# Nanobody design against an Actinomycetes acyl carrier protein

Target, acyl carrier protein from Actinomycetes: MPPSEAVEPAPAAQANNEGDDVVDRPTARAIRSDLQSDLARVLYCDETDLSDDATFVELGLDSILGLEFLASINARYGIRENIDAVYEHPTLAQLTQYLAQRVSAQAGDR

Starting nanobody, numbered sequentially along the chain: QVQLQESGGGLVQPGGSLRLSCAASGLTFSINTMGWFRQAPGKEREFVAMIRRLSGRIDYADSVKGRFTISRDNGKNTVYLQMDSLKPEDTAVYYCAAASRVVRSDYFGSLANSWGQGTQVTVSS

Modelled complex:
Amino acid sequence: MPPSEAVEPAPAAQANNEGDDVVDRPTARAIRSDLQSDLARVLYCDETDLSDDATFVELGLDSILGLEFLASINARYGIRENIDAVYEHPTLAQLTQYLAQRVSAQAGDR
Amino acid sequence: QVQLQESGGGLVQPGGSLRLSCAASGLTFSINTMGWFRQAPGKEREFVAMIRRLSGRIDYADSVKGRFTISRDNGKNTVYLQMDSLKPEDTAVYYCAAASRVVRSDYFGSLANSWGQGTQVTVSS
Repeated sequence: MPPSEAVEPAPAAQANNEGDDVVDRPTARAIRSDLQSDLARVLYCDETDLSDDATFVELGLDSILGLEFLASINARYGIRENIDAVYEHPTLAQLTQYLAQRVSAQAGDR
Repeated sequence: QVQLQESGGGLVQPGGSLRLSCAASGLTFSINTMGWFRQAPGKEREFVAMIRRLSGRIDYADSVKGRFTISRDNGKNTVYLQMDSLKPEDTAVYYCAAASRVVRSDYFGSLANSWGQGTQVTVSS
């Protein structure tokens, strides 16, 4: 995943030569990893405890911790979602999909 | 609002076995981690084992791996600790604990919401 360790430049299919062209537009995979890390920090758990399909409520995320999780998301991606984003997309898989679309739309808007 | 009741402690010779039980009652839907701690006289309470509700993943303290087995009874909100090959250093009060969150083992003691009253295990040499 990480990138591109791949690189001999010839087929530059990974021709992101400035190396940072996606700084403002993270991929779904990167978003998923970020969310897992942030949620594990908020819950004080191992990332391996966090399945894609468990709901945040099932994992023990209460309203106070949910606001902390939301704040980390908003700060990381420069967006202003309210808590409904977490409740309407209540698993890591669903929230990742939503945020990938949300963050891409914001970047395209500028 | 979760109450925990341990049972199964007692006196046993070195090399023997005991099985502890911990029954949870009350708002048991909120439990995401259950497990066991122990405290010997004059020592700090220490983690023994835990099991997570959703994933089923288990952690043990290094001192008990291979000798102790934690398990959980489906639908009855009871966890068990099978203790085999007991040693005098296993002598302690054993406490059941539950947390509303999925937690790492090193945070379980500080984040547990409910504790049992403890059951004495004595391994006499």

All structures and binding outcomes here were computed, not measured.

## CDR3 and CDR2 near target Cys45 and Leu59

The first candidate, Leu54Lys + Arg101Leu + Val102Lys + Val103Arg, was predicted to bind more weakly than the starting nanobody. Originally, binder Leu54 lay against target Glu58, and binder Arg101 against target Leu65. Binder Val102 nestled against target Cys45, Asp49 and Leu59, with a main-chain hydrogen bond to Leu59. The candidate could not be placed reliably, leaving its contacts unknown. A long, charged lysine may have suited the valine's site poorly, but no single replacement could be blamed.

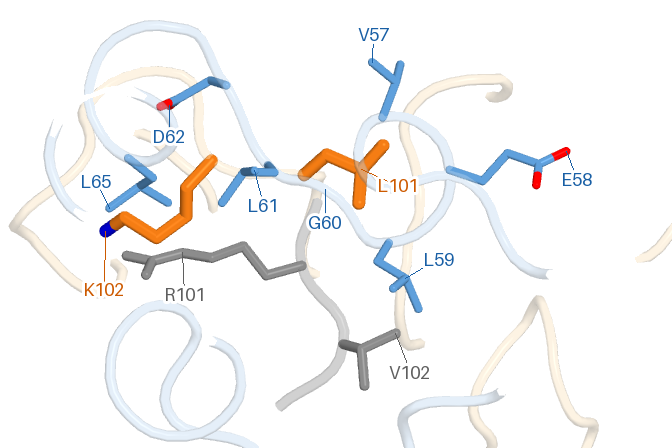
Arg101Leu + Val102Lys overlaid on the earlier pose near target Leu59 and Leu65, with old side chains in gray, new ones in orange and target residues in blue. The close-ups each come from a single predicted structure, whose polar contacts are dashed; some don't hold up in repeat predictions, and the text doesn't count them.

Val103Phe underperformed the starting design in silico. This CDR3 valine had only grazed target Leu43, Tyr44, Cys45 and Asp49. Phenylalanine gave no dependable binding mode, which suggested that the light contact did not mean there was room for an aromatic ring.

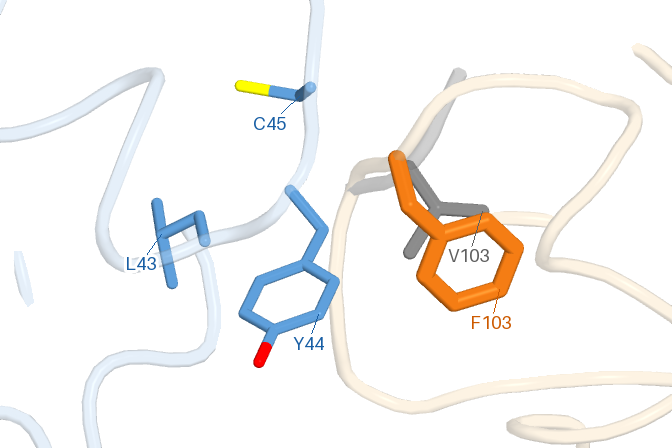
Val103Phe beside target Leu43, Tyr44 and Cys45.

Leu54Glu + Ser100Asp was computed to be unfavorable, so the starting design remained the running best. Binder Leu54 had rested on target Glu58, while binder Ser100 brushed target Leu59 and Gly60. The new arrangement was uncertain, but adding carboxylates near an acidic surface plausibly caused repulsion.

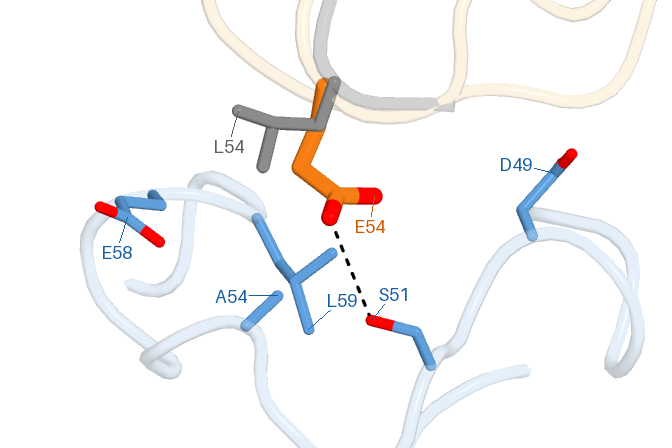
Leu54Glu near target Asp49, Glu58 and Leu59.

## Around target Tyr44 and Leu65

Tyr107Gly was predicted to bind more tightly and became the running best. The CDR3 tyrosine had leaned on target Tyr44, which glycine scarcely reached. Instead, binder Asp106 settled against Tyr44 and hydrogen-bonded to it, and binder Ser55 gained a hydrogen bond to target Asp49. Binder Arg104 lost its packing against target Asp46. Removing the ring, or giving the backbone glycine's freedom, may have let the loops seat better.

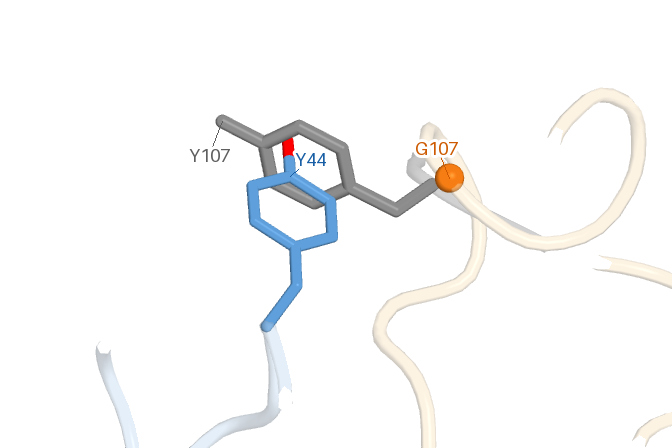
Tyr107Gly beside target Tyr44.

With Arg52Pro + Arg101His + Asp106Asn + Leu111Ser, the nanobody was expected to be a far weaker binder. In the running best, binder Arg52 formed a salt bridge with target Asp49. Binder Arg101 lay across target Leu43 and Leu65 and hydrogen-bonded to the backbone of target Val42, while binder Asp106 and Leu111 both touched target Tyr44. No reliable complex emerged, and the loss of charge could not be separated from the loss of nonpolar surface.

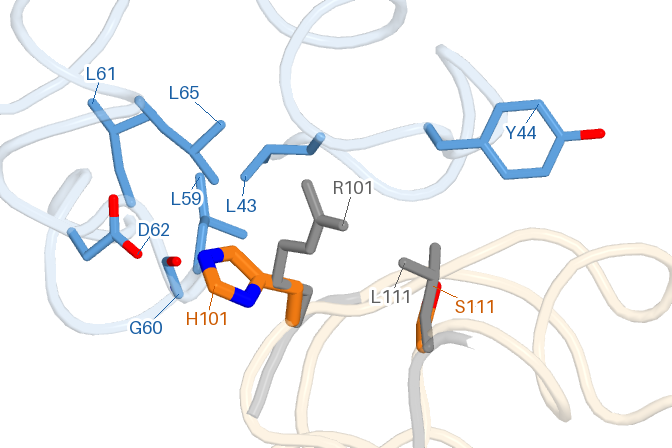
Arg101His + Leu111Ser overlaid on the earlier pose near target Leu43, Tyr44 and Leu65.

Arg101Tyr alone was predicted to destabilize the complex greatly, and it left the binding mode unresolved. Arginine offers a flexible hydrocarbon stem, suited to the target's Leu43 and Leu65, and a charged tip that can donate hydrogen bonds to backbone carbonyls. A rigid, neutral ring probably could not fill both roles.

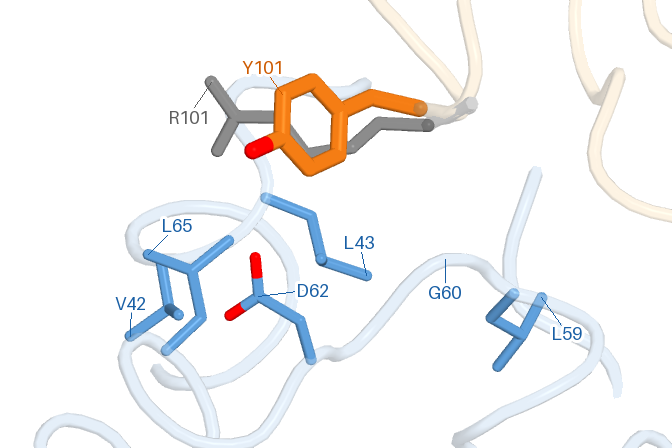
Arg101Tyr among target Val42, Leu43, Asp62 and Leu65.

Arg52Tyr + Ser100Ile underperformed in silico by a wide margin. It removed the charge that paired with target Asp49 and put a branched side chain where serine had skimmed target Leu59 and Gly60. Either might have hurt, and there was no trustworthy pose to distinguish them.

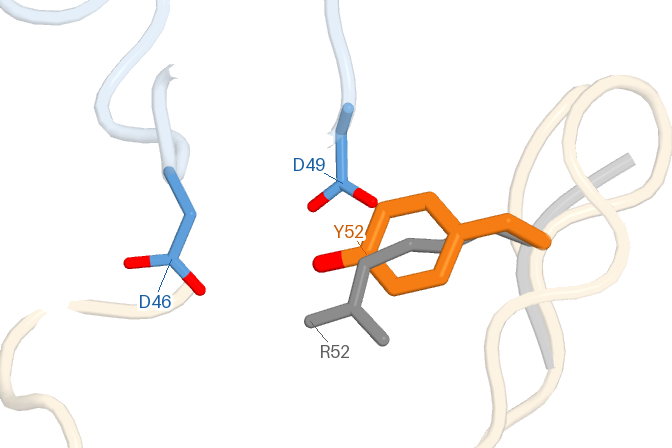
Arg52Tyr overlaid on the earlier pose near target Asp46 and Asp49.

Val102Ala + Leu111Phe was computed to be highly favorable, and both replacements joined Tyr107Gly in the running best. Alanine gave up valine's close fit against target Cys45 and Asp49 and its main-chain hydrogen bond with target Leu59. Phenylalanine lay against target Tyr44, as leucine had.

Elsewhere, binder Ser55 gained packing against target Asp49, as did binder Arg57 against target Asp46. Binder Arg101 gained a hydrogen bond to the backbone of target Leu43, while binder Asn32 stopped resting on target Leu59. A smaller residue at binder position 102 may have let its neighbors settle, although neither replacement was tested alone.

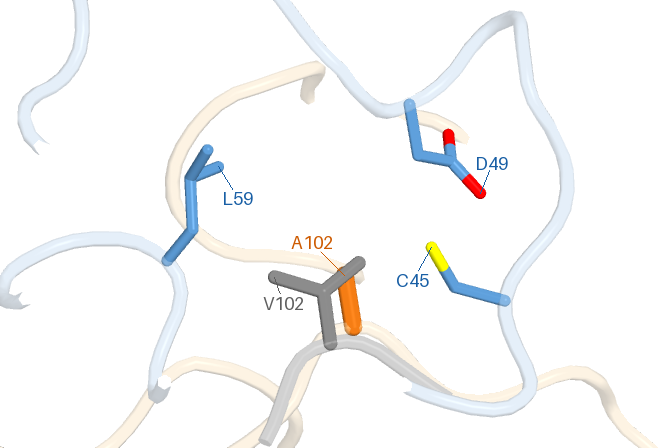
Val102Ala beside target Cys45, Asp49 and Leu59.

## CDR2 and target Asp46 and Asp49

The candidate with Ser55Asp + Gly107Tyr was predicted to bind much more weakly. Binder Ser55 had hydrogen-bonded to target Asp49, so aspartate there would bring like charges together. Tyrosine at binder position 107 also reversed an earlier gain. Both were plausible causes, but the new contacts could not be established.

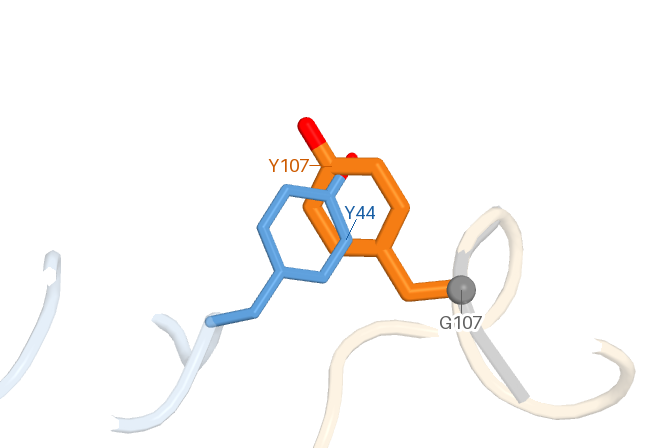
Gly107Tyr overlaid on the earlier pose beside target Tyr44.

Arg52Asn + Ile58Thr + Gly109Glu + Ser110Val was computed to be strongly unfavorable. Binder Asn52 still met target Asp49, but through a hydrogen bond in place of a salt bridge. Binder Arg57 and Arg104 also lost their salt bridges to target Asp46. The other replaced positions had no persistent target contact before or after. Weakened charge pairing was a likely explanation, to which both the missing arginine and the added glutamate could have contributed.

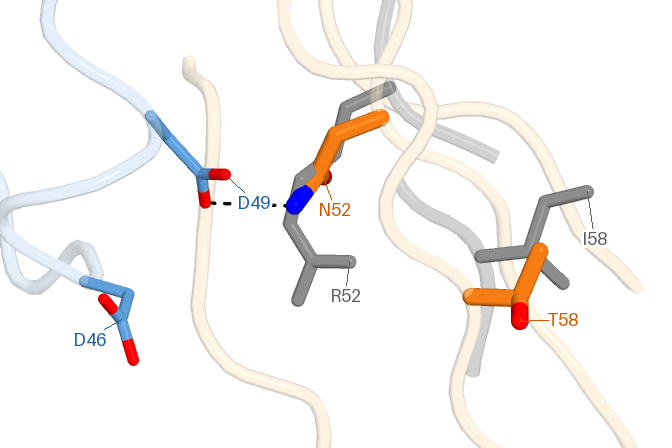
Arg52Asn + Ile58Thr with target Asp46 and Asp49.

Ser55Arg gave what was expected to be a much weaker binder. Serine had sat against target Asp49 and hydrogen-bonded to it. Arginine instead bonded to the backbone of target Thr48 and lay on target Ser51, while binder Ala102 picked up packing against target Asp49. These contacts apparently did not compensate, suggesting that a short hydroxyl side chain suited this spot better than extra positive charge.

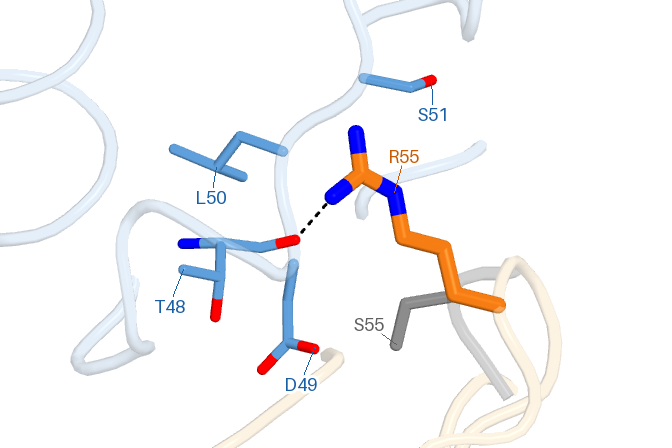
Ser55Arg near target Thr48, Asp49 and Ser51.

## Along the target from Leu43 to Asp49

Phe29Ser + Ala99Ser + Ser110Val + Phe111Leu outperformed the running best in silico, and the whole set was carried forward. Binder positions 29, 99 and 110 made no lasting target contact in either form. The restored Leu111 rested on target Tyr44 just as phenylalanine had, and binder Arg101 lost its hydrogen bond to the backbone of target Leu43. The contacts did not explain the gain.

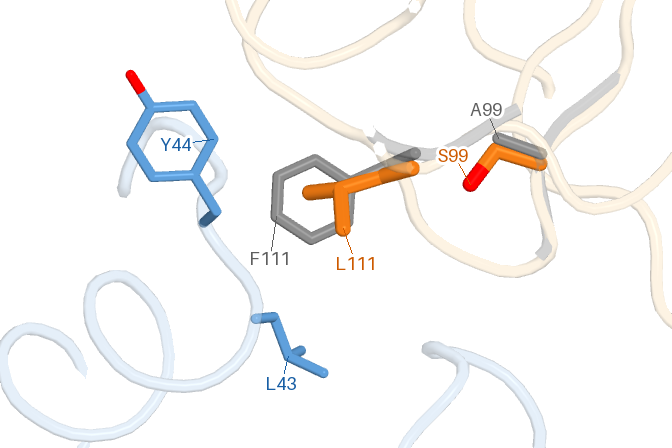
Phe111Leu + Ala99Ser with target Leu43 and Tyr44.

Ser100Thr + Ala102Val + Arg104Ser + Gly107Met was predicted to destabilize the complex severely. It enlarged small CDR3 residues that had made only glancing contact. It also removed binder Arg104, which had run along target Tyr44 and Cys45, shared a main-chain hydrogen bond with Tyr44 and formed a salt bridge with target Asp46. Without a credible pose, both crowding and lost charge remained possible causes.

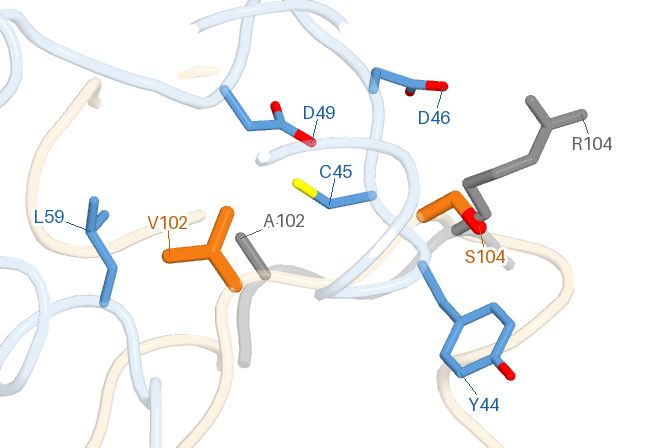
Arg104Ser + Ala102Val near target Tyr44, Cys45, Asp46 and Leu59.

For Asn32Asp + Arg52Thr + Arg101Lys + Ala102Pro, the computed effect was very unfavorable. Binder Asn32 had hydrogen-bonded to the backbone of target Glu58, and aspartate lacks its amide donor. Threonine could not supply the salt bridge to target Asp49. Lysine kept the charge but changed the side chain that had covered target Leu43, Gly60 and Leu65, and proline would constrain the adjoining binder backbone. The placement was too uncertain to apportion blame.

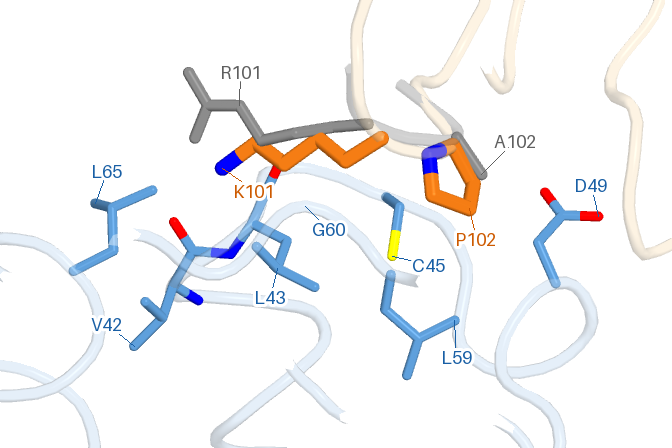
Arg101Lys + Ala102Pro overlaid on the earlier pose near target Leu43, Cys45, Leu59 and Leu65.

Carrying Arg104Asn alone, the nanobody was predicted to bind far more weakly. No well-defined complex was found. Asparagine is neutral and short, so it could not form arginine's salt bridge with target Asp46 and probably covered less of target Tyr44 and Cys45. The side chain therefore seemed to matter, even though the hydrogen bond to Tyr44 had come from the main chain.

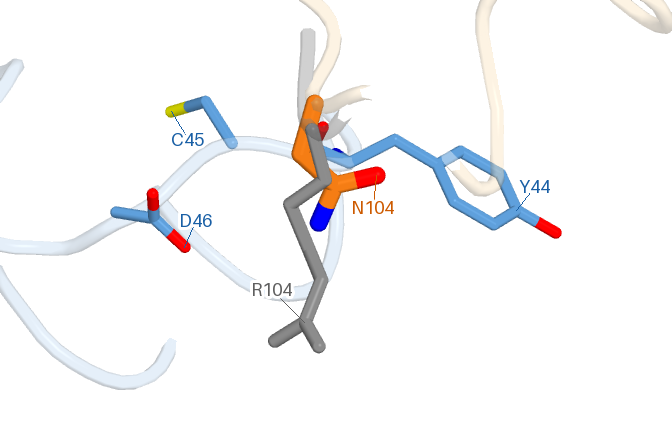
Arg104Asn beside target Tyr44, Cys45 and Asp46.

Arg52Met + Ser55Arg underperformed heavily in silico. Both original binder residues had held target Asp49, by a salt bridge and a hydrogen bond respectively. The candidate kept the same net charge but had no reliable binding mode, which suggested that the location of the charge in CDR2 mattered.

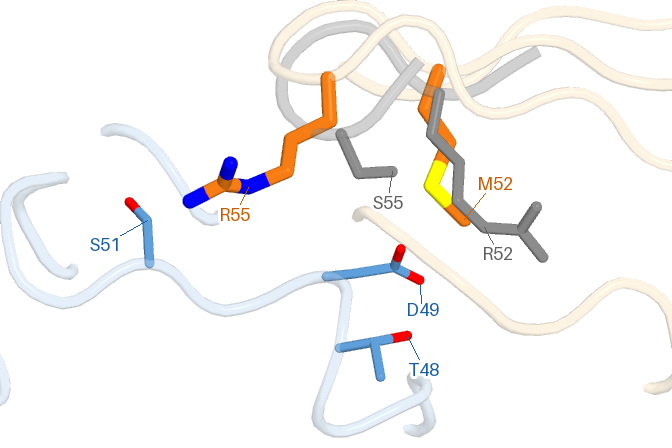
Arg52Met + Ser55Arg near target Thr48, Asp49 and Ser51.

## The interface as a whole

The best design overall carried Phe29Ser + Ala99Ser + Val102Ala + Tyr107Gly + Ser110Val, with binder position 111 back at leucine. It was predicted to bind far more tightly than the starting nanobody, and its interface was modelled with confidence.

Final sequence: QVQLQESGGGLVQPGGSLRLSCAASGLTSSINTMGWFRQAPGKEREFVAMIRRLSGRIDYADSVKGRFTISRDNGKNTVYLQMDSLKPEDTAVYYCAASSRAVRSDGFGVLANSWGQGTQVTVSS

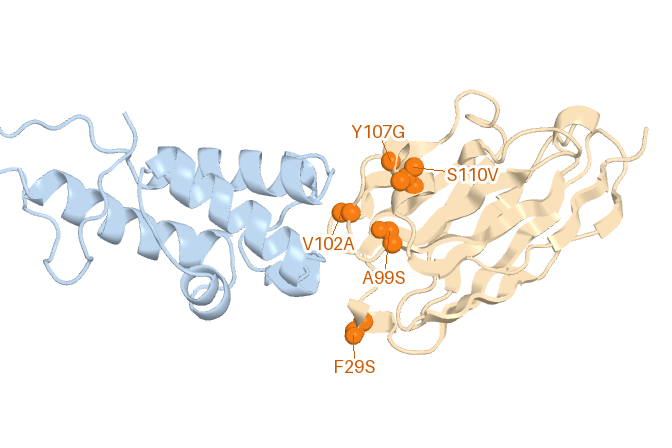
The final complex, with the target in pale blue, the binder in pale orange and side chains that differ from the start as orange spheres.

The predictions favored well-placed arginines facing the target's Asp46 and Asp49. Binder Arg52 paired with Asp49, Arg104 with Asp46, and Arg57 with both, while the small hydroxyl side chain of binder Ser55 also engaged Asp49. Binder Arg101 spread over target Leu43, Gly60 and Leu65. Single replacements supported keeping Ser55, Arg101 and Arg104. Arg52 was changed only in combinations, all of which fared much worse, and Arg57 was never varied.

Around target Tyr44, the predictions favored glycine at binder position 107, alongside a hydrogen-bonding Asp106 and a hydrophobic residue at 111, either leucine or phenylalanine. Binder Asn32 supplied an amide to the backbone of target Glu58, and a small alanine at binder position 102 accompanied a large gain. Of these positions, only 107 was tested in isolation.

The predictions disfavored removing the contacting arginines or shifting their charge to a nearby site. They also went against bulkier residues at binder positions 55, 103 and 107. On the weaker evidence of combined replacements, they disfavored larger residues at 100 and 102 and new acidic side chains facing this acidic target.